A tyrosine sits at the start of a helix in translation initiation factor 2 subunit beta, just past a loop of lysine, phenylalanine and threonine. That corner of the protein was the site for the antibody Fv we'll follow here. All the complexes were modeled, and every binding outcome is a prediction drawn from them rather than a measurement.

Here is the target: MDNQNYLELLKKAKERLPKKEEKSRFDIPNAMIQVQGRQTFIKNFSEIAKAIRRDPKHLAKYLLKELAVPGSSGTGQEMSLQGKFTYDIVNKKIQSYIKEFVICEECGKPDTALNKSDRIWTLKCEACGAKKPVKNVWKSS

And here is the starting antibody: VH: QVQLVQSGAEVKKPGASVKVSCKASGYTSTNYVSNWVRQAPGQGLEWMGEILFGDGITYYDEKFQGRVTMTRDTSISTAYMELSRLRSDDTAVYYCARIGTSIDDLREYWGQGTTVTVSS VL: DIQMTQSPSFLSASVGDRVTITCRASQSVSSYLAWYQQKPEKAPKRLIYKASTLDSGVPSRFSGSGSGTEFTLTISSLQPEDFATYYCQQTAYLPRTFGQGTKLEIK

Modelled complex:
């Protein structure tokens, strides 16, 4: 039996399970990472920010802080980082951002918003109403 | 289960080129990075470069820059590595590896290796 | 490029021993380090990624620790099938450099 056919059969069986009342799929583009010279570019940065419904500046500041390098969210579609980073580390930091600033801890849905009130950043879930304080990405440690 | 099957052993003369293929069998997506690693007889592992399978973006170790080309064909789930202007010290086993890039799939798979022998 | 230096280059130990292999990076790689096992005439097999996360199907006697520039692979109770060469690889920066390897021989 062909391994590809076996895996396809398993996927089809899972997809046949009743999911009509399931949550929406949260589909984020994979980061398109290009190293050029001594810099790393996230070529589809604006698309990623748009897909997670977050201010590109907020995501960019988080990534620069987490990778501890200078860089720029640029003027358009891409972001730059000083250094030659692997896809692994960049993608992982994007996923950590999503876990902390996008996904609701209580219901697991991505229907959330960030609000700032009185120097405190709060993640509010629009699906279940949960609120959680989150890190201030602009705060110096 | 994903398996990576590489093309067969090759014997080449100095100055020739070799192109090694690495086909994924089983279900695959385009969300992975194909790495190429070689190992000369009795030596350690040497990273050569990678190709992002979905968009074809490449990075080569400077040691191979100008001699190596990595490509892929998404329609047949196959990655390729071509090394030109072969020298006797290019004699090695050449491995492909696939590293998942999706948050839901970080599994790593290796091909069986392709022996390339460069001799006069 | 980041240089990865393993210590020791060769190690001889008995079944049941606790074995420790170290890997040092020439600059910080945070926690982005993988450990590989390679048996003769076989492709490498990843044991650990991100310094301490055990790969699927890897026995729990294997563990990894460290961050920044110093990392350790530990085998808590050596088994006969653990005879192999072990490599570290940093996965934070390109190129993804390997250490020179540690050959583990069983007495």
């Amino acid at each position: 039996m062909d391994n590809q056919n076996y895996l396809e059969l398993l996927k089809k069986a899972k997809e046949r399970l009743p999911k009509k009342e399931e949550k929406s799929r949260f589909d984020i583009p994979n980061a398109m990472i290009q190293v050029q010279g001594r810099q790393t570019f996230i070529k589809n940065f604006s698309e990623i920010a748009k897909a997670i419904r977050r201010d590109p500046k907020h995501l960019a500041k988080y990534l620069l802080k987490e990778l501890a390098v200078p860089g720029s969210s640029g003027t358009g579609q891409e972001m730059s980082l000083q250094g030659k980073f692997t896809y692994d580390i960049v993608n992982k930091k994007i996923q950590s951002y999503i876990k902390e600033f996008v996904i609701c801890e209580e219901c697991g849905k991505p229907d959330t918003a960030l609000n700032k009130s009185d120097r405190i950043w709060t993640l509010k879930c629009e699906a279940c109403g949960a609120k959680k304080p989150v890190k201030n990405v602009w705060k110096s440690s | 289960q994903v398996q990576l099957v590489q093309s067969g052993a090759e014997v080449k003369k100095p100055g020739a080129s070799v192109k090694v293929s690495c086909k994924a069998s089983g279900y695959t997506s385009t969300n992975y990075v194909s790495n190429w690693v070689r190992q000369a007889p009795g030596q350690g592992l040497e990273w050569m470069g990678e190709i992002l399978f979905g968009d074809g973006i490449t990075y080569y170790d400077e040691k191979f820059q100008g001699r190596v080309t990595m490509t892929r064909d998404t329609s047949i789930s196959t990655a390729y590595m071509e090394l030109s202007r072969l020298r006797s010290d290019d004699t090695a086993v050449y491995y492909c590896a696939r590293i998942g890039t999706s948050i839901d799939d970080l599994r790593e798979y290796w091909g069986q290796g392709t022996t390339v022998t460069v001799s006069s | 490029d980041i240089q990865m230096t393993q210590s020791p280059s060769f190690l001889s130990a008995s079944v049941g021993d606790r074995v420790t292999i170290t890997c040092r990076a020439s600059q910080s790689v945070s926690s982005y380090l993988a450990w590989y096992q390679q048996k003769p005439e076989k492709a490498p097999k990843r044991l650990i990624y991100k310094a301490s996360t055990l790969d699927s199907g890897v026995p729990s006697r294997f563990s990894g620790s460290g961050s920044g520039t110093e990392f350790t692979l530990t085998i808590s109770s050596l088994q006969p099938e653990d005879f192999a060469t072990y490599y570290c690889q940093q996965t934070a920066y390109l190129p993804r450099t390997f250490g020179q390897g540690t050959k583990l021989e069983i007495k």

I'll call antibody residues heavy or light, numbered sequentially along each chain rather than by an antibody scheme. Our tyrosine is target Y87. At the outset, light CDR3 lay along target K84 to D88, heavy CDR3 met the helix, and heavy CDR2 covered the strand from target M32 to V35. Each step was made on the running best and judged against it.

The first swap was heavy I57L, in CDR2, where the isoleucine rested against target I33 and Q34. It was predicted to be harmless, and the starting design stayed. Leucine only grazed the same residues, which suggests that a snug fit here mattered little.

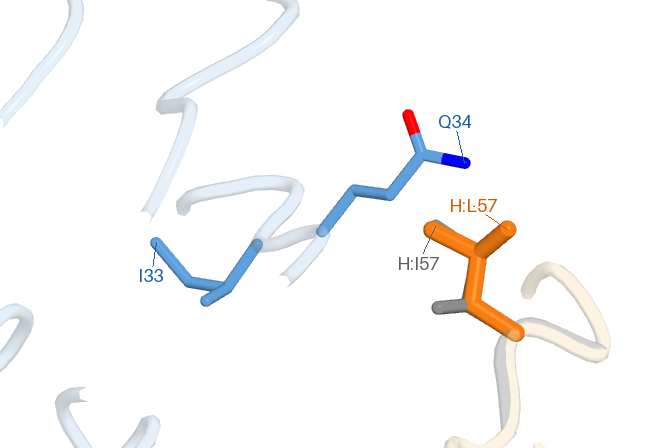
Heavy I57L beside target I33 and Q34, with the old binder laid onto the new pose, the old side chain gray, the new one orange and target residues blue. In every panel, a dashed line is a polar contact in that particular model; a bond that most other predictions lack is treated as absent in the text.

The next step paired light Y32F with light R96H. The CDR1 tyrosine had touched target I89 and K92, while the CDR3 arginine lay against target T86 and formed a salt bridge with D88. Together the swaps were expected to reduce affinity sharply, and both were dropped. The variant could not be placed reliably. Histidine is short and mostly uncharged, so a lost salt bridge is plausible, but neither swap was tested alone.

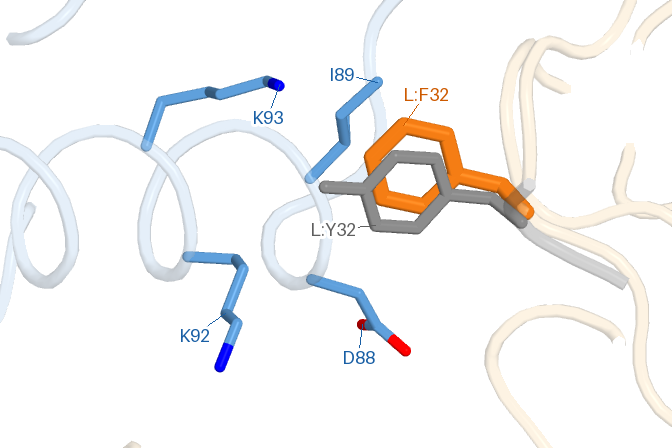
Light Y32F, laid onto the earlier pose, near target D88, I89, K92 and K93.

Then came light L94E. This CDR3 leucine nestled against target V35 and T86, its backbone hydrogen-bonded to that of target K84. The swap was predicted to be very harmful and was left behind. No dependable pose emerged, though a likely cause is the cost of burying a charge where a greasy side chain had been.

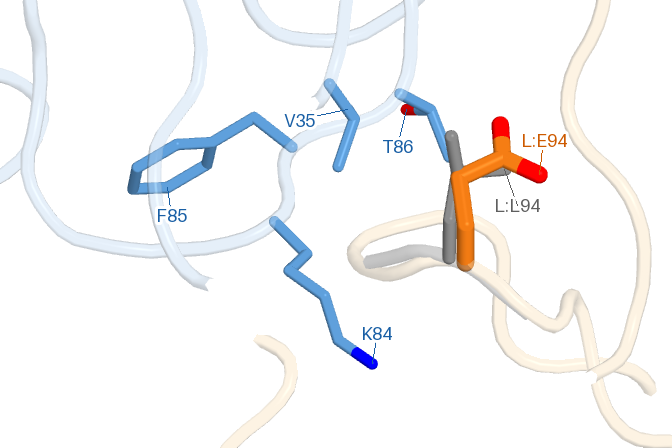
Light L94E, laid onto the earlier pose, with target V35, K84, F85 and T86.

Light Y32S removed the ring that leaned on target I89 and K92. Expected affinity hardly moved, so the running best stood. Serine just brushed target I89, and light S31 gained a hydrogen bond to target K92. Light K50 no longer sat near that like charge, while heavy D55 lost touch with target M32. Apparently the ring was dispensable, or these changes offset its loss.

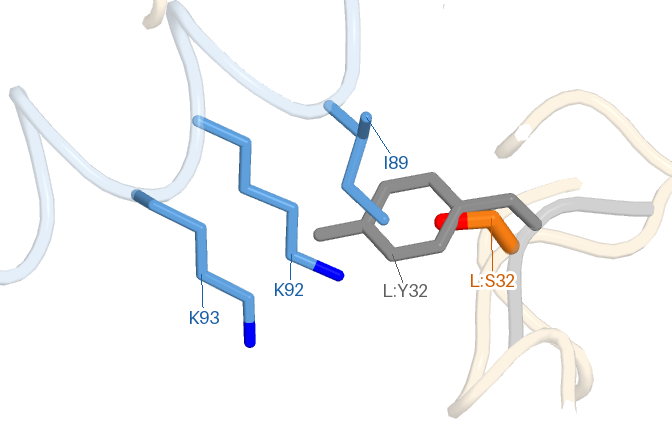
Light Y32S beside target I89, K92 and K93.

The following step combined heavy G54N in CDR2 with heavy S102N in CDR3, neither position having a steady target contact. The pair was predicted to be helpful and became the running best. The pose shifted, heavy N54 skimmed target N30, heavy N102 found no lasting partner, and heavy D55 left target M32. Those contacts don't explain the gain, and neither swap can take the credit alone.

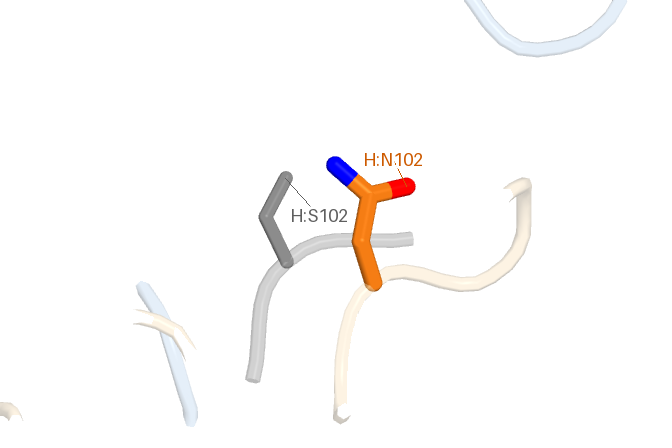
Heavy S102N, with no target residue close enough to draw.

Heavy T101E changed a CDR3 threonine that lay against target Y87 and hydrogen-bonded through its backbone to target N91. A large drop in affinity was expected, and threonine stayed. In a shifted pose, the glutamate made backbone hydrogen bonds to target N30 and Y87, but heavy N31 lost its bond to target N30 and heavy L52 came off the tyrosine. A long, charged side chain probably fitted poorly beside that ring.

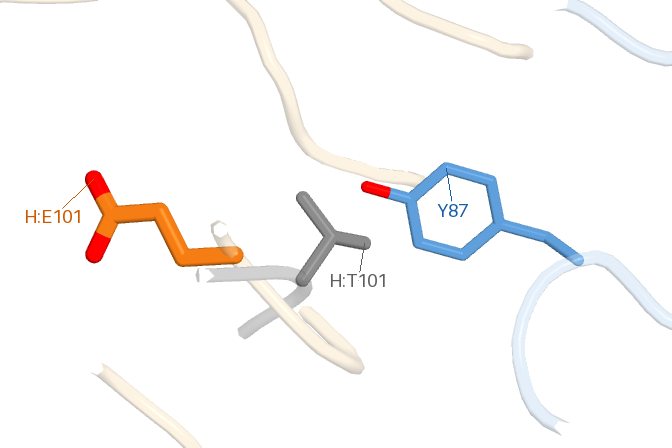
Heavy T101E next to target Y87.

Heavy L52Y altered the CDR2 leucine that also touched target Y87. This was predicted to be strongly harmful and was not kept. The new ring still met the target's tyrosine, and heavy T101 even gained a backbone hydrogen bond to it. The contacts leave the loss unexplained, although the extra bulk may have been hard to accommodate.

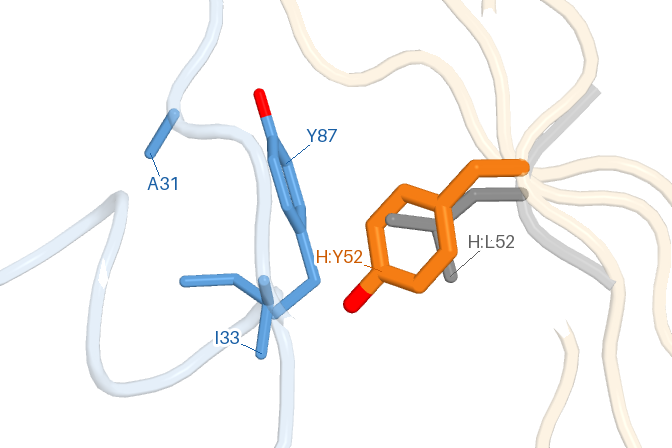
Heavy L52Y with target A31, I33 and Y87.

Back in light CDR3, light A92L replaced an alanine that held target T86 through backbone hydrogen bonds. It was expected to enhance affinity greatly, and it joined the running best. Leucine kept those bonds and reached target F85 and I89, so covering that hydrophobic patch is the likely benefit.

The pose also moved. Heavy N102 and the backbone of heavy I103 bonded to target Q95, and heavy Y59 settled against target K84. Heavy N31 lost its bond to target N30, while light Y32 and the like-charged light K50 drew away from target K92. Some of the gain may have come from that rearrangement.

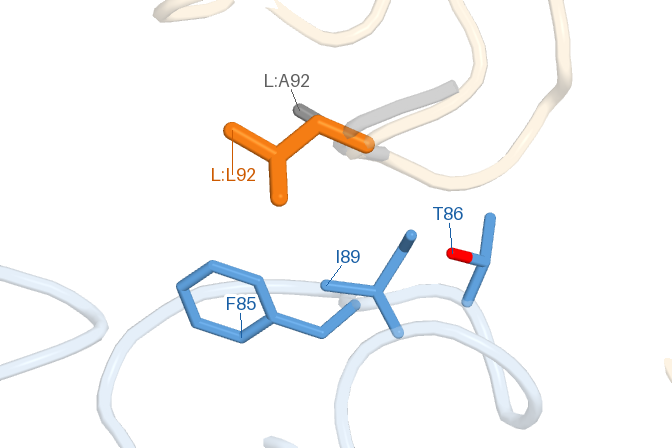
Light A92L beside target F85, T86 and I89.

Heavy I57N and heavy I103H came together. The first isoleucine now only brushed target I33 and Q34. The second, in CDR3, contacted target N3, Y6, Q95 and S96. The pair was predicted to be harmless, leaving the running best unchanged. Asparagine hydrogen-bonded to the backbone of target I33, and histidine retained only the contact and backbone bond with target Q95. A new polar bond may have balanced the lost packing.

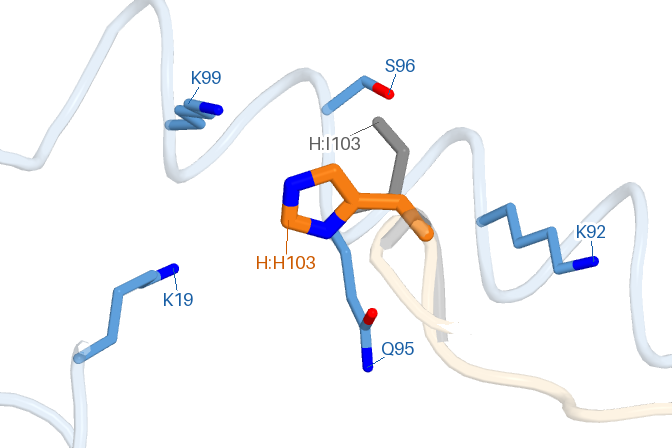
Heavy I103H, with the old binder laid onto the new pose, near target K92, Q95, S96 and K99.

Light R96P took away the arginine that touched target T86 and paired with target D88. That was expected to reduce affinity, so arginine remained. Proline scarcely reached target T86. Also gone were a backbone bond from light L92 to that threonine, the heavy N102 bond to target Q95, and a salt bridge from light D1 to target K84. As with the earlier histidine, leaving the target's aspartate without its positive partner is a reasonable suspect.

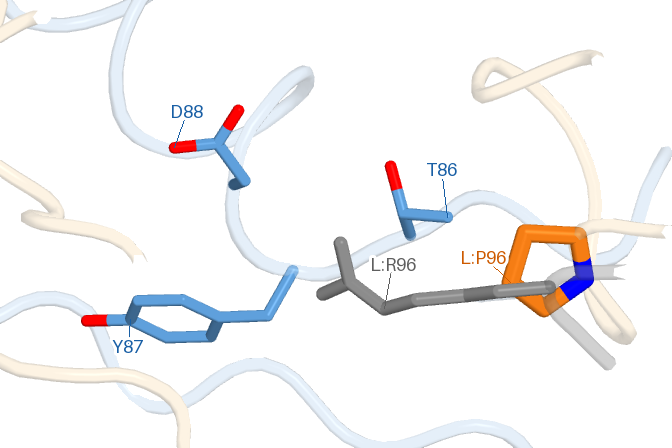
Light R96P with target T86, Y87 and D88.

With heavy N102L, the residue replaced was the asparagine hydrogen-bonded to target Q95. The prediction was a harmless swap, and it wasn't carried forward. Leucine rested against the same glutamine. Heavy V33 and E50 picked up contacts with target D88 and Y87 respectively, while heavy T101 let go of target Y87 and N91 and the light D1 salt bridge disappeared. It looked like an even trade.

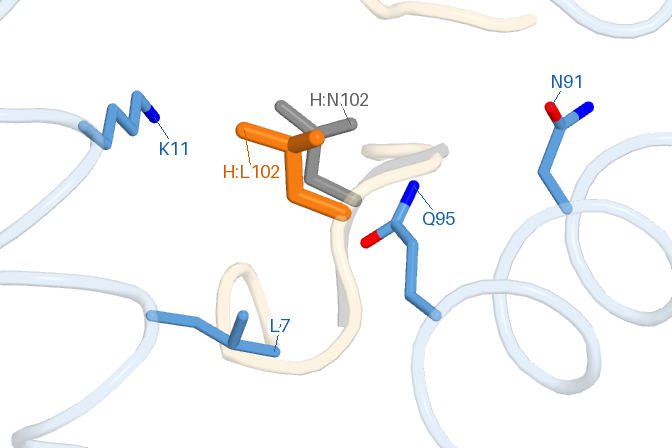
Heavy N102L among target L7, K11, N91 and Q95.

Heavy L52P returned to the leucine beside target Y87. This swap was predicted to be helpful and entered the running best. Proline still touched the tyrosine, heavy N54 now hydrogen-bonded to it, and heavy E50 bonded to its backbone. Heavy N31 regained target N30, though the bonds from heavy T101 to target N91 and heavy N102 to target Q95 were lost. Given how tyrosine fared here, a compact residue probably let its neighbors close in.

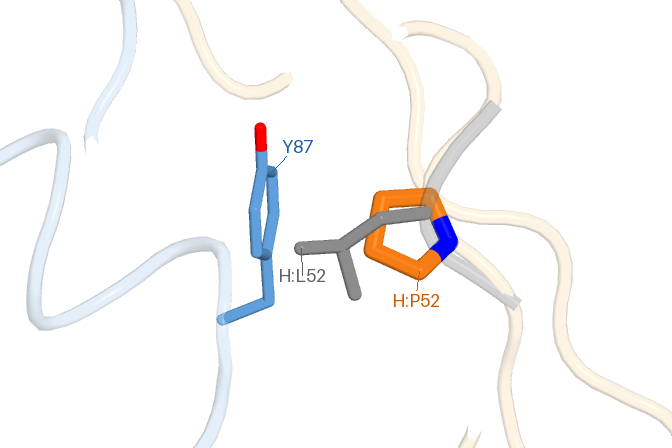
Heavy L52P against target Y87, with the old binder laid onto the new pose.

Next was light L94Q, at a leucine that now lay along target K84, F85 and T86 and still bonded to the lysine's backbone. Affinity was expected to fall steeply, and the swap was discarded. Again there was no trustworthy pose. Since neutral glutamine fared like glutamate, charge alone seems an insufficient explanation, and the position probably needed leucine's hydrophobic shape.

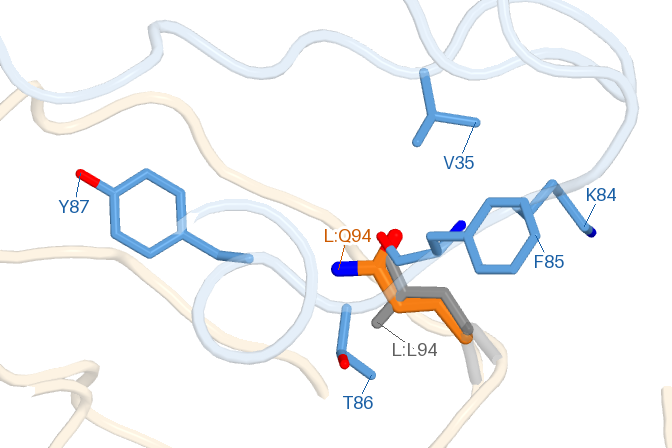
Light L94Q, laid onto the earlier pose, with target V35 and K84 through Y87.

Heavy N54G restored the original glycine, removing an asparagine that touched target N30 and hydrogen-bonded to target Y87. The reversal was predicted to be harmless, and the running best kept its asparagine. Glycine made no steady contact, so by this stage those interactions seemed to add little.

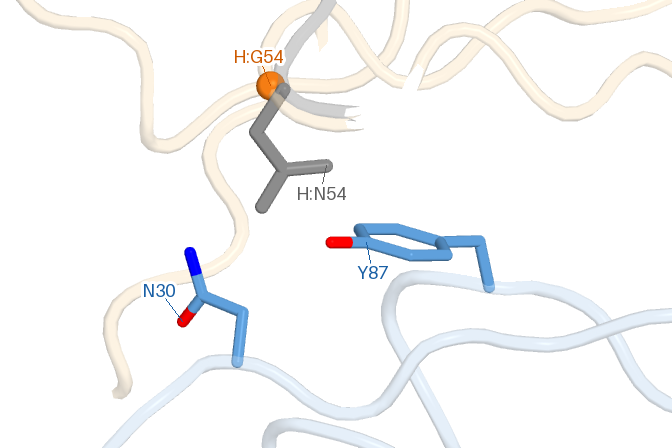
Heavy N54G near target N30 and Y87.

Another step joined light Y32I with light Y93W. The first tyrosine touched target I89 and hydrogen-bonded to target K93, and the second, in CDR3, leaned on target F85. No real change in affinity was expected, and neither swap was adopted. Isoleucine held on to target I89 and tryptophan spanned target G83 and F85, while the light D1 salt bridge and one light L92 backbone bond dropped out. Preserving the hydrophobic contacts may have been enough.

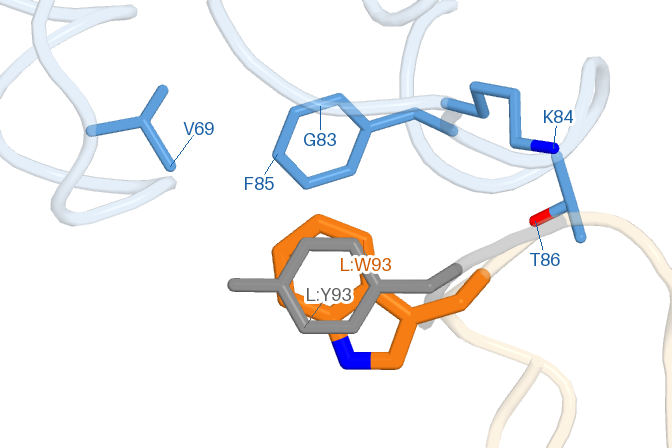
Light Y93W with target V69 and G83 through T86.

Light T91H changed a CDR3 threonine whose backbone hydrogen-bonded to target T86. It was predicted to be harmless, and threonine was retained. Histidine made the same bond, although light D1 lost target K84. A contact made by the main chain can plausibly survive quite different side chains.

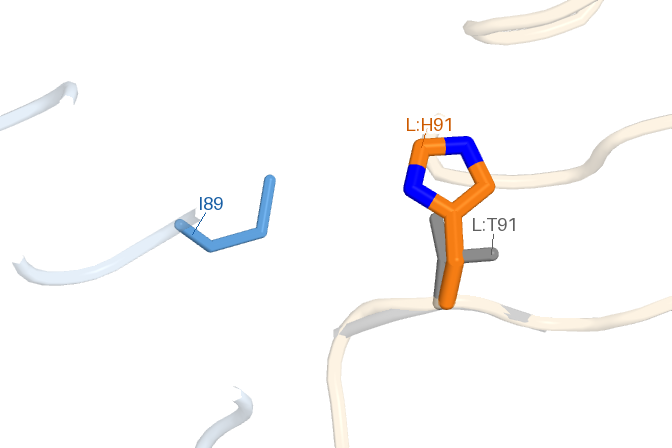
Light T91H beside target I89.

Heavy D104K reversed the charge of a CDR3 aspartate that formed a salt bridge with target K99. Expected affinity stayed about level, and the running best held. Lysine found no steady partner, and the light D1 salt bridge and one light L92 backbone bond were lost too. Perhaps the aspartate's bridge was exposed to water, where such pairs often contribute little.

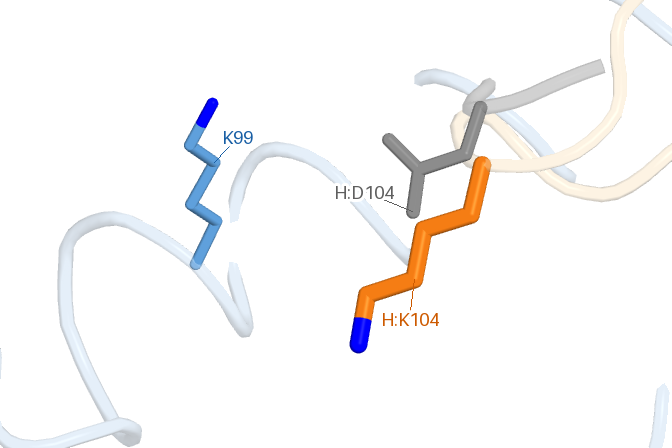
Heavy D104K near target K99.

The best design overall carried heavy L52P, G54N and S102N together with light A92L. Its modeled interface was confident, and it was predicted to bind far better than the start.

Here is its sequence: VH: QVQLVQSGAEVKKPGASVKVSCKASGYTSTNYVSNWVRQAPGQGLEWMGEIPFNDGITYYDEKFQGRVTMTRDTSISTAYMELSRLRSDDTAVYYCARIGTNIDDLREYWGQGTTVTVSS VL: DIQMTQSPSFLSASVGDRVTITCRASQSVSSYLAWYQQKPEKAPKRLIYKASTLDSGVPSRFSGSGSGTEFTLTISSLQPEDFATYYCQQTLYLPRTFGQGTKLEIK

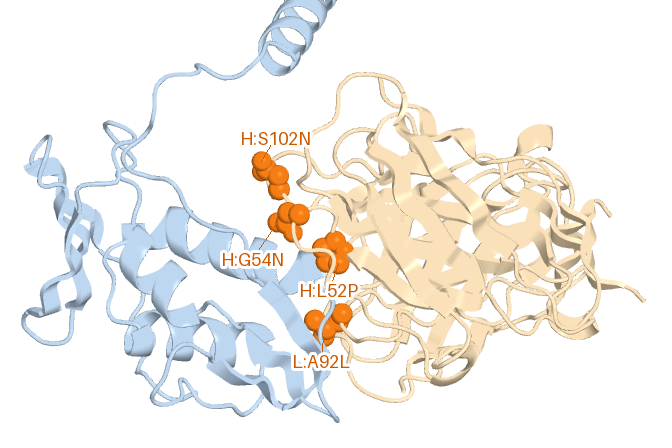
The whole final complex, with the target pale blue, the binder pale orange and the side chains that differ from the start as orange spheres.

So what did this target want? The predictions favored a light CDR3 that hydrogen-bonded through its backbone to target K84 and T86, with leucines at light 92 and 94 covering the surface around target F85 and an arginine at light 96 facing target D88. Around target Y87, they favored compact side chains, namely proline at heavy 52 and threonine at heavy 101.

They were more forgiving at light 32, 91 and 93 and at heavy 54, 57 and 102 through 104, where even a hydrogen bond or salt bridge could go at little predicted cost. What they argued against was a polar or charged residue at light 94, giving up the arginine at light 96, and placing a bulky ring at heavy 52 or a glutamate at heavy 101 beside the target's tyrosine.